Tuning a nanobody against uroporphyrinogen-III synthase

The starting design is a 120-residue nanobody that rests mainly through its CDR2 and CDR3 loops on a loop-rich patch of uroporphyrinogen-III synthase from Erythrobacteraceae. Every structure and effect described here comes from computational prediction, judged at the interface, with nothing measured in the lab.

Target sequence: MTKAFAIRPEPGLSKTIAAGAARALPIAGVALFKVIPSGWTLPDLEAFDALLVGSANAFRHGGDKLSALTHLPVLAVGQTTADAARDAGFTVARVGSGGLQQVLDGIGGDFQHLLRLSGEDHVTLSSPADVQITERIVYRIGKVDLPEEVAAQLSKGALVLLHSAEAAQHFVNECNRLGVDRTHVSLCALGPRILEPVGEGWQAARAAASPNENDLLALAIAMCQE

Starting nanobody: QVQLVESGGGLVQAGGSLRLSCAASGSKFRIPAMGWYRQAPGKQREVVATSFNNGFLRYADSVKGRFTISRDNDKNTVDLQMNNLKPEDTADYYCRALEIGGTSNGKFYWGQGTQVTVSS

A model of the two together, with the target as the first chain:
């Protein structure tokens, strides 16, 4: 059985491993990114009537200062972020379904002074004319080196699950740096755009039929049986 | 359904005082914020003061030092004491409550408004 690896960050890494185990596909986890808390300062809290949050990471990694903000209702990009807010002791006034700009556009005069908690690579927003947004960067995404022992295992034959183009690019760069023999490595991507940065020379490189976890794992199982 | 009833508006001379009161009823869920907004003719509605359920208070710059908001969590009332009133404080004053719970989105409730007129 070809050894399977997943290289997505948490919490997705643990979810992928569990989903693989449920399908009798053992997956070893190798996180090539980590969320790094950023130093940030509390603004004047009297200035705000809500939090605007585009990622659960803001709650997971925003640190002890978050406790000073729990009186502010949260405008969350989606359910995962809303759940993280509630777990951190916040109340949630809005849950989006189409991105943070959609949440912002839908506040309809209900909020005027927002504190946005975000990561370093956050999307630019267009603020409605009567809404003021103050931003705080509370985390960033850092790259993690591929462990040498994993690189050695890859050269002996492996399947690697890829969930993002950024992870694929960093994985390839690390394989090059460590001299991994691509001819023994198969790539199983969530979608075809994820494979754009990987280049040639892999044992196989295939994308799931649809960009969902079920189709990805089905492809991974098929590729392991080859 | 939350219903908000304001009282205490009226006509007052410049330099005088008024006290607005708002009572919320019918809430099934948390009300993390209650406060006062105002709208003068031809202007946008603006925040005057907000009381959060943890005791945190927020005031517009134009009313700091003159207005005091207070909240009674047991009675679900929020009051606005307005001192040293100026003609520019003339507006319709609205109580607002944010109710959060149950499903995914919170709901704002507004009172019908109470008119404050400050004569020179």
């Amino acid at each position: 059985m070809t050894k399977a690896f997943a290289i997505r960050p948490e919490p997705g890494l643990s979810k992928t491993i569990a989903a693989g185990a449920a399908r009798a596909l053992p997956i070893a986890g190798v996180a090539l990114f980590k969320v790094i808390p950023s130093g940030w300062t509390l603004p004047d809290l009297e200035a705000f009537d809500a939090l605007l949050v585009g990622s659960a990471n803001a709650f997971r990694h925003g640190g002890d200062k978050l406790s000073a903000l729990t009186h502010l209702p949260v405008l969350a990009v989606g359910q995962t972020t809303a759940d993280a807010a509630r777990d951190a002791g916040f109340t949630v006034a809005r849950v989006g379904s189409g991105g943070l700009q959609q949440v912002l556009d839908g506040i309809g005069g209900d909020f005027q002074h927002l504190l946005r908690l975000s990561g370093e690579d956050h999307v630019t927003l267009s603020s409605p004319a009567d809404v003021q947004i103050t931003e705080r960067i509370v985390y960033r995404i850092g790259k993690v080196d591929l462990p040498e022992e994993v690189a050695a295992q890859l050269s002996k034959g492996a399947l690697v699950l890829l969930h993002s183009a950024e992870a694929a690019q960093h994985f390839v760069n690390e394989c090059n740096r460590l001299g991994v023999d691509r001819t023994h490595v198969s790539l199983c991507a969530l979608g075809p755009r994820i494979l754009e940065p990987v280049g040639e020379g892999w044992q196989a490189a295939r994308a799931a039929a649809s960009p969902n976890e079920n189709d990805l794992l089905a492809l991974a199982i098929a590729m392991c049986q080859e | 359904q939350v219903q908000l009833v304001e009282s205490g508006g009226g006509l007052v001379q410049a330099g005088g005082s008024l006290r607005l009161s708002c009572a919320a009823s019918g809430s099934k869920f948390r009300i993390p914020a209650m406060g006062w907004y105002r709208q003068a003719p031809g202007k946008q509605r603006e925040v005057v003061a907000t009381s959060f359920n943890n005791g945190f208070l927020r005031y517009a710059d134009s009313v700091k030092g003159r207005f005091t908001i207070s909240r009674d969590n047991d009675k679900n009332t929020v009051d606005l004491q307005m001192n040293n009133l100026k003609p520019e404080d003339t507006a319709d004053y609205y109580c607002r409550a944010l109710e959060i719970g149950g499903t995914s989105n919170g709901k704002f409730y507004w009172g019908q408004g109470t008119q404050v007129t400050v004569s020179s």

Residues are numbered sequentially along each chain, without an antibody numbering scheme. In CDR2, F52 and F56 gather around the target's H71, while nearby R58 and the framework's K64 engage its E46. In CDR3, R96 and F108 meet the target around D110 and F111, and I100, N105 and G106 follow the target stretch from T91 to V95. This design is the first incumbent, the best so far, and every mutation is made in the nanobody.

The first design is F56V+N105W. F56 lies against target L45, E46 and H71, while N105 touches target R94 and hydrogen bonds to the V95 backbone. Computed binding goes down. The variant has no reliable pose, so the cost could come from shrinking one side chain, enlarging the other, or both.

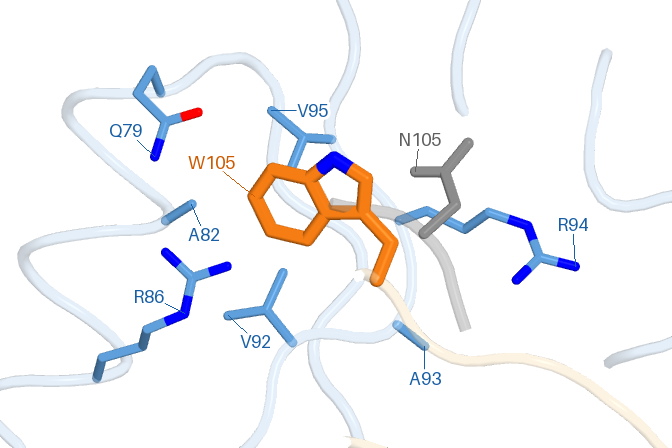
N105W near target R86 and V92 to V95, with the old side chain gray, the new one orange and target residues blue. Here and below, any dashes link polar atoms that lie close in one sampled model; only those that persist from model to model count as bonds in the text.

F52T replaces the ring that rests on target H71 and L72. Computed binding drops sharply. The new contacts are uncertain, but a small, polar threonine probably cannot cover the surface that phenylalanine does.

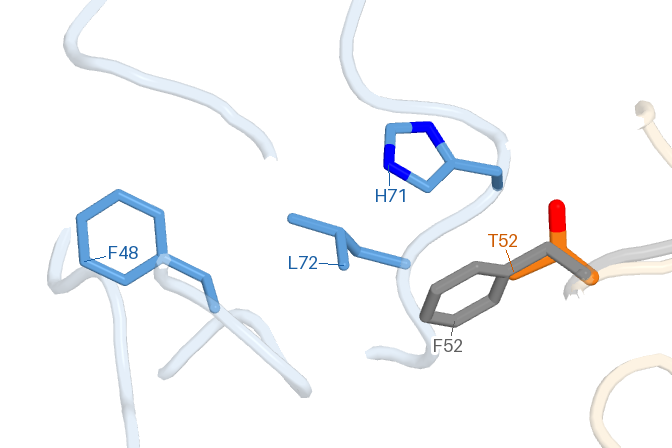
F52T beside target F48, H71 and L72.

Next comes R58Y+N105R+F108L. R58 hydrogen bonds to target H113 and the E46 backbone, N105 meets target R94 and V95, and F108 leans on target D110 and F111. Computed binding goes far down. With several contact points altered and no dependable structure, the blame cannot be assigned.

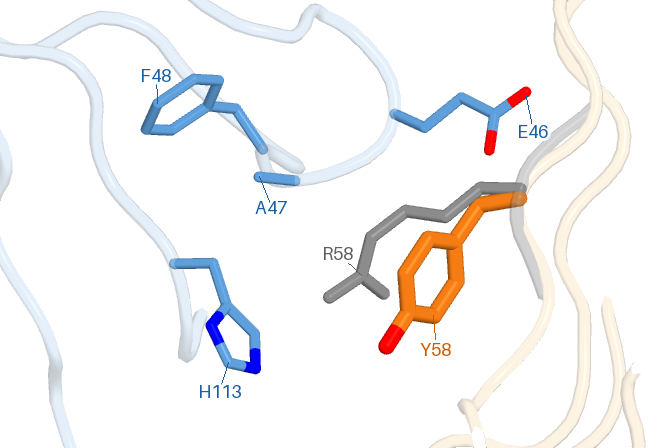
R58Y with target E46, A47, F48 and H113.

R96H changes the arginine that donates a hydrogen bond to the backbone of target D110. The result is lower computed binding. The pose is unresolved, though histidine, shorter and mostly neutral, plausibly falls short of that backbone.

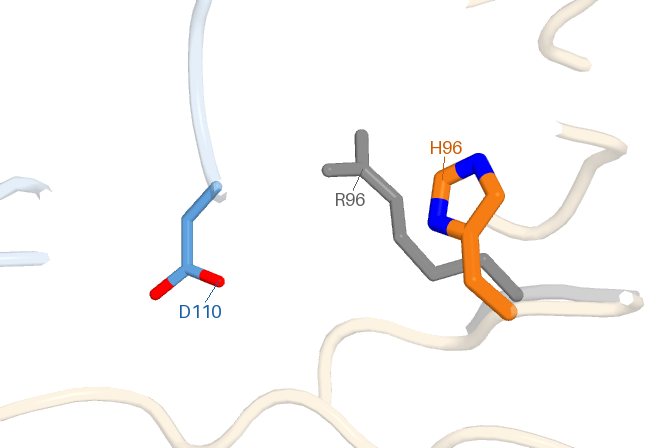
R96H next to target D110.

K28I+A33D+S104L alters two CDR1 residues and one in CDR3, none in steady contact with the target. Computed binding goes down, and the nanobody cannot be placed with confidence. The contacts do not explain this loss.

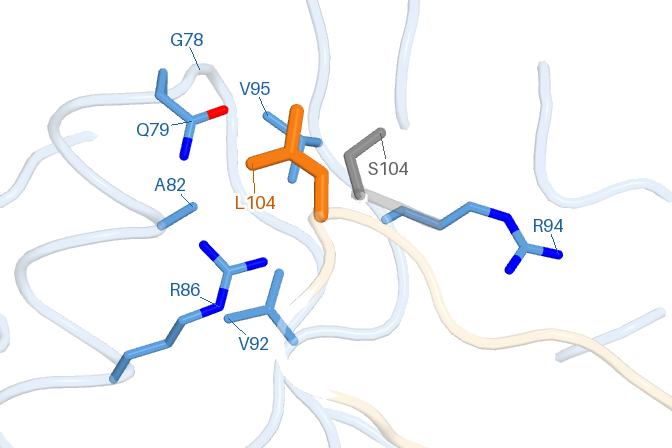
S104L near target Q79, A82, R86 and V92.

In L57I+N105F, the leucine being replaced only grazes target E46, while the asparagine touches target R94 and bonds to the V95 backbone. Computed binding falls steeply, with no trustworthy pose. Phenylalanine cannot make asparagine's side-chain hydrogen bond, which may matter, but its effect cannot be separated from that of L57I.

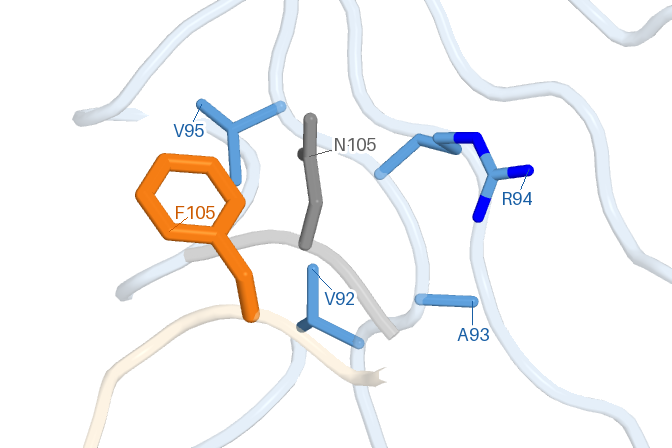
N105F alongside target V92, A93, R94 and V95.

F56H, still on the starting design, exchanges the ring lying against target L45, E46 and H71 for a smaller, more polar one. Computed binding goes up, making this the incumbent. H56 keeps the L45 and H71 contacts, while target E46 loses its contact with this position, its backbone hydrogen bond from R58 and its salt bridge with K64. Those links appear dispensable, and a compact ring may simply fit better here.

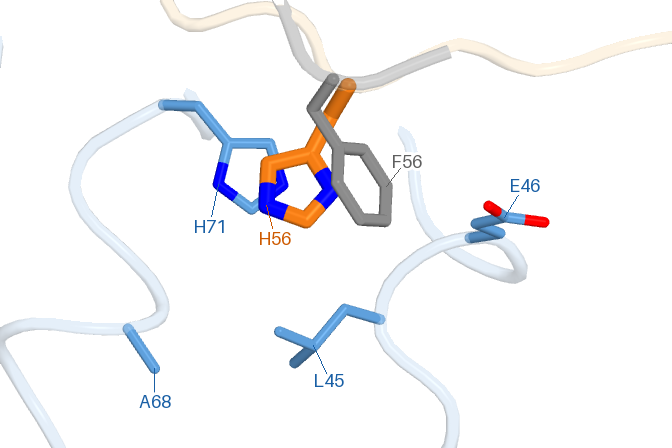
F56H among target L45, E46, A68 and H71.

With H56 carried forward, the next design adds T103D+G106K. T103 brushes target R86, and the backbone of G106 hydrogen bonds to target A93 and R94. Computed binding goes down by a wide margin. No clear pose emerges. A lysine could crowd the close approach that glycine allows, although T103D may contribute too.

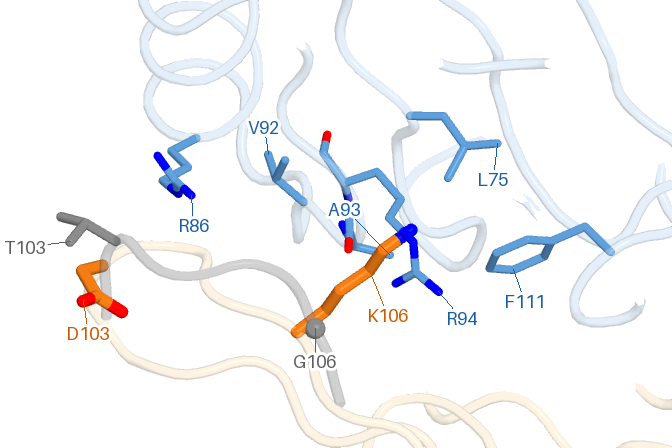
T103D+G106K with target R86, V92, A93 and R94.

H56K+R58K+K107E rearranges charge. H56 touches target L45 and H71, R58 bonds to target H113, and K107 has no lasting partner. A large drop in computed binding follows, leaving the contacts unknown. Lysine offers neither histidine's ring nor arginine's broad hydrogen-bonding tip, and the charge reversal at 107 is another possible cause.

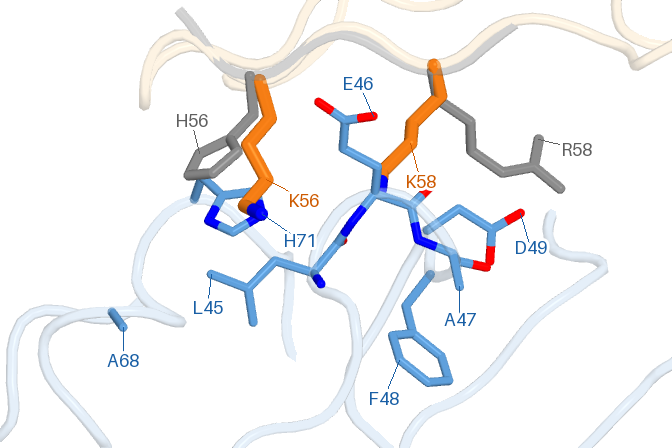
H56K+R58K near target L45, E46, D49 and H71.

F52Y+R96P+F108W changes the ring on target H71 and L72, the arginine bonded to target D110, and the ring on target D110 and F111. Computed binding goes down heavily. There is no firm pose to inspect, but proline cannot supply arginine's hydrogen bond, and both enlarged aromatics may be hard to accommodate.

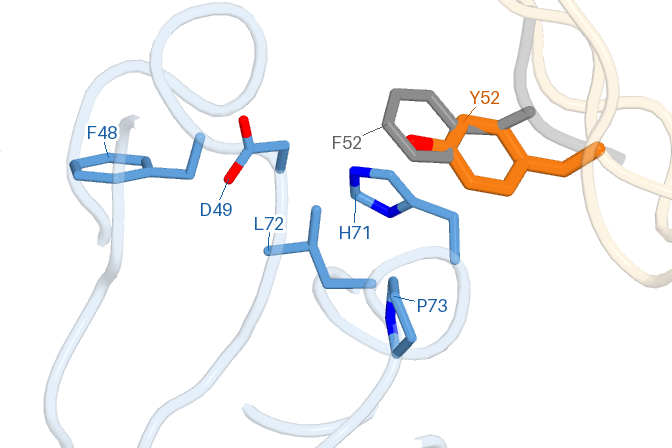
F52Y beside target D49, H71, L72 and P73.

F108L now appears alone, replacing the phenylalanine against target D110 and F111. Computed binding falls a long way, and the placement becomes uncertain. Since leucine is also hydrophobic, the position probably depends on the size or flat face of the ring.

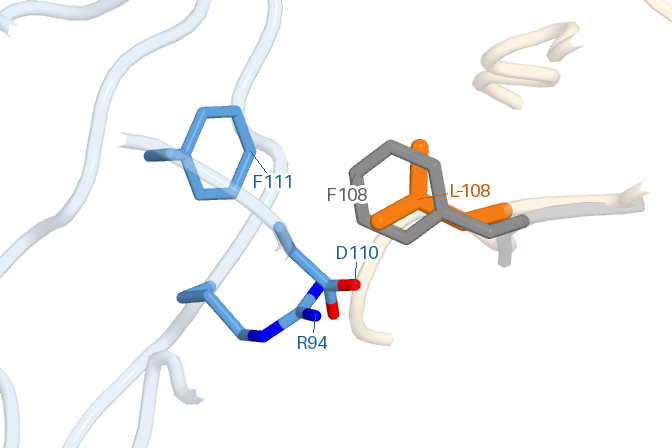
F108L with target R94, D110 and F111.

In L98A+T103R+F108Y, the original L98 rests on target P73 and A93, T103 skims target R86, and F108 meets target D110 and F111. Computed binding again goes far down, without a settled pose. Lost leucine packing, repulsion from R86 and an awkward tyrosine hydroxyl are all candidate explanations.

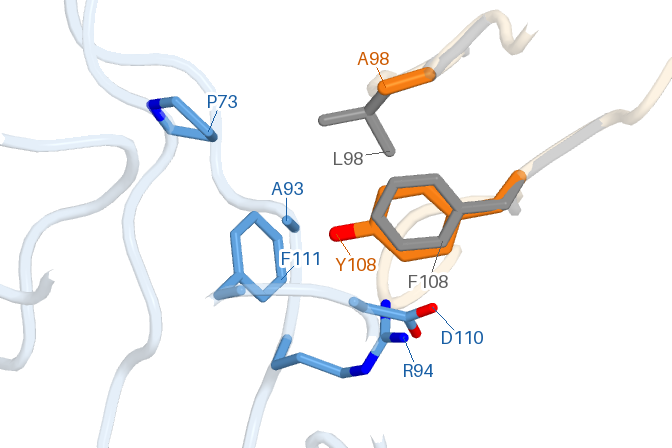
L98A+F108Y near target P73, A93, D110 and F111.

S104L on its own changes a CDR3 serine that makes no consistent contact with the target. Computed binding drops markedly. No reliable structure results, and no direct serine contact accounts for the loss, so an effect on loop shape is only a guess.

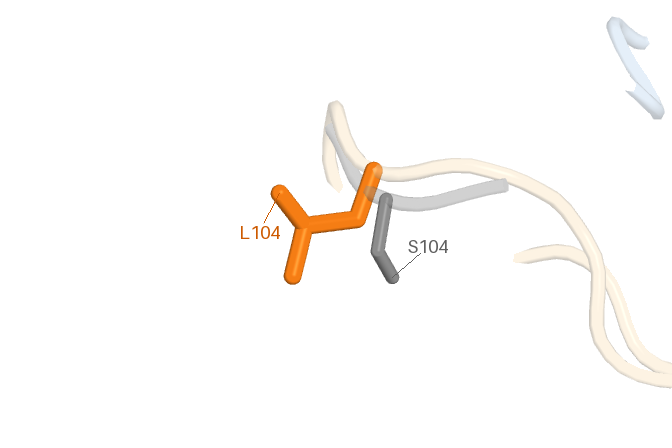
A close view of S104L in the nanobody.

H56P+I100V+G102E spans both main loops. H56 sits on target L45 and H71, I100 covers target T91, V92 and A93, and G102 scarcely reaches target R86. Computed binding rises, and all three mutations enter the incumbent. P56 touches target L45, E46 and H71, V100 keeps only T91, and E102 remains at the fringe of R86. Elsewhere, F52 gains target D49 while N54 leaves target H71. Proline may offer a compact surface and steady CDR2, but no mutation can take the credit alone.

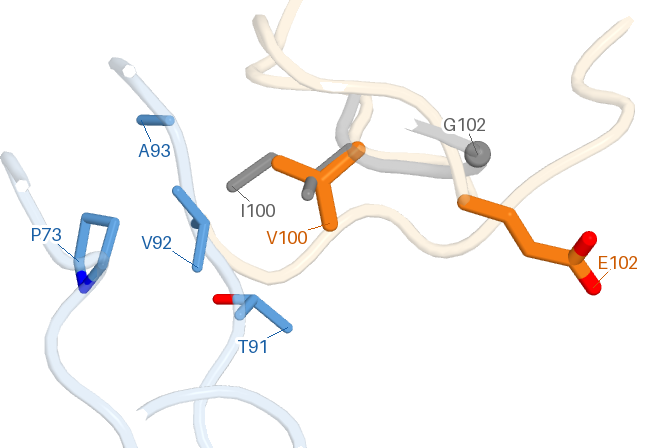
I100V+G102E with target P73, T91, V92 and A93.

On this new background comes F52Y+R96L. F52 now contacts target D49, H71, L72 and P73, and R96 still bonds to the target's D110 backbone. Computed binding goes sharply down. The pose is in doubt, but leucine cannot replace that hydrogen bond, and tyrosine's hydroxyl may crowd a well-filled spot.

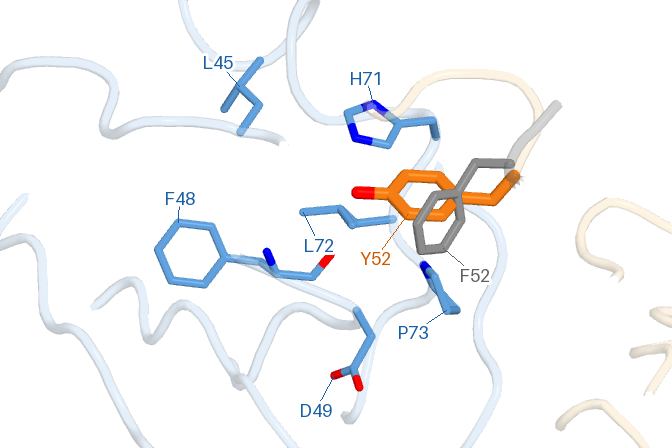
F52Y among target F48, D49, H71, L72 and P73.

L57N puts a polar side chain in place of a leucine that makes only glancing contact with target E46. Computed binding goes up, and the mutation is kept. N57 is just as peripheral, but its neighbour R58 gains a hydrogen bond to the backbone of target A47. The benefit seems indirect, perhaps a small adjustment of CDR2 that positions the arginine better.

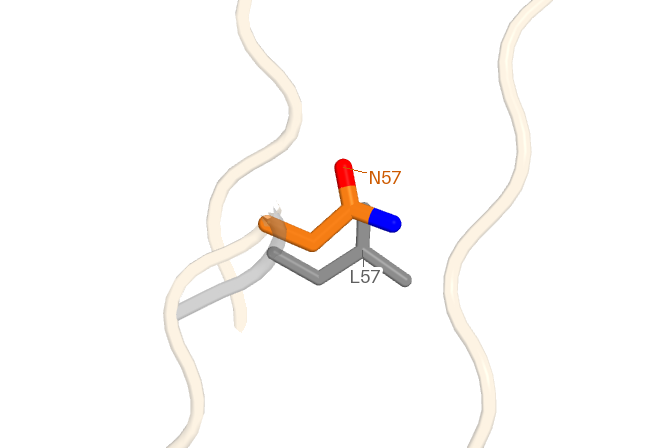
A close view of L57N in the nanobody.

G101T+S104L changes two CDR3 residues, neither of which holds a steady contact with the target. Computed binding goes up, and this design becomes the incumbent. The nanobody shifts its pose. T101 still has no regular partner, but L104 lies against target R86, G89 and F90 and forms a backbone hydrogen bond with target V92. The framework joins in at target D110, with Y37 bonding to its backbone and R45 forming a salt bridge. In exchange, P32 leaves target T91, and F52 leaves target D49 and P73. S104L alone was very costly earlier, so its value probably depends on G101T, the mutations accepted in between, or both.

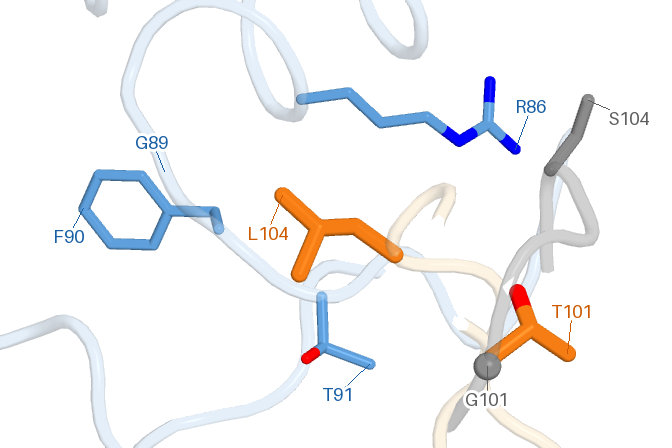
G101T+S104L beside target R86, G89, F90 and T91.

That design is the best overall, with computed binding far above the start and a confidently predicted interface. Relative to the starting nanobody, it carries F56P+L57N+I100V+G101T+G102E+S104L.

Final nanobody: QVQLVESGGGLVQAGGSLRLSCAASGSKFRIPAMGWYRQAPGKQREVVATSFNNGPNRYADSVKGRFTISRDNDKNTVDLQMNNLKPEDTADYYCRALEVTETLNGKFYWGQGTQVTVSS

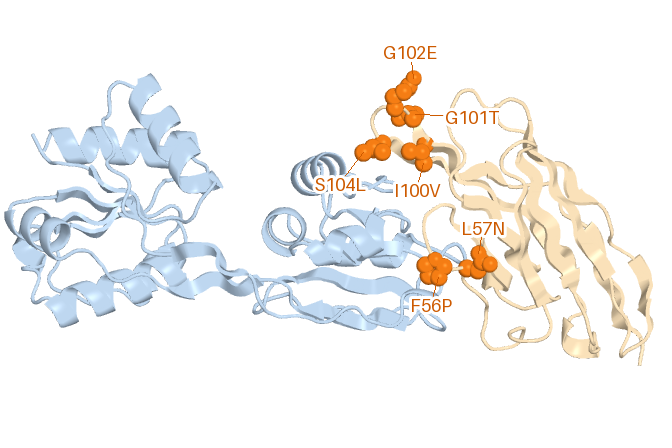
The whole final complex, with the target pale blue, the nanobody pale orange and side chains that differ from the start as orange spheres.

Against this target, the predictions favor keeping three original anchors: phenylalanine at 52 on target H71 and L72, phenylalanine at 108 on target F111, and arginine at 96 reaching the target's D110 backbone. A single substitution at each lowers computed binding, most severely at the two rings. Tyrosine at either ring position, or tryptophan at 108, appears only in losing combinations, which is weaker evidence against them.

In CDR2, the predictions favor a compact ring at 56, histidine or proline, against target L45 and H71. They also favor asparagine over leucine at 57, beside an arginine at 58 that ends up bonding to the target's A47 backbone and pairing with its D49. Polar links to target E46 can be given up. The framework matters to the modelled interface too, with Y37 and R45 holding target D110 and the V47 backbone bonding to target Q112.

In CDR3, the favored arrangement runs backbone to backbone with target V92, through L104 and G106, while V100 rests on target T91 and N105 hydrogen bonds to target R86. Bulky replacements at 105 and 106 and a trimmed side chain at 98 are best avoided, although all were tried only alongside other mutations. Leucine at 104 is favored only in the remodelled loop, so it should be judged together with its neighbours.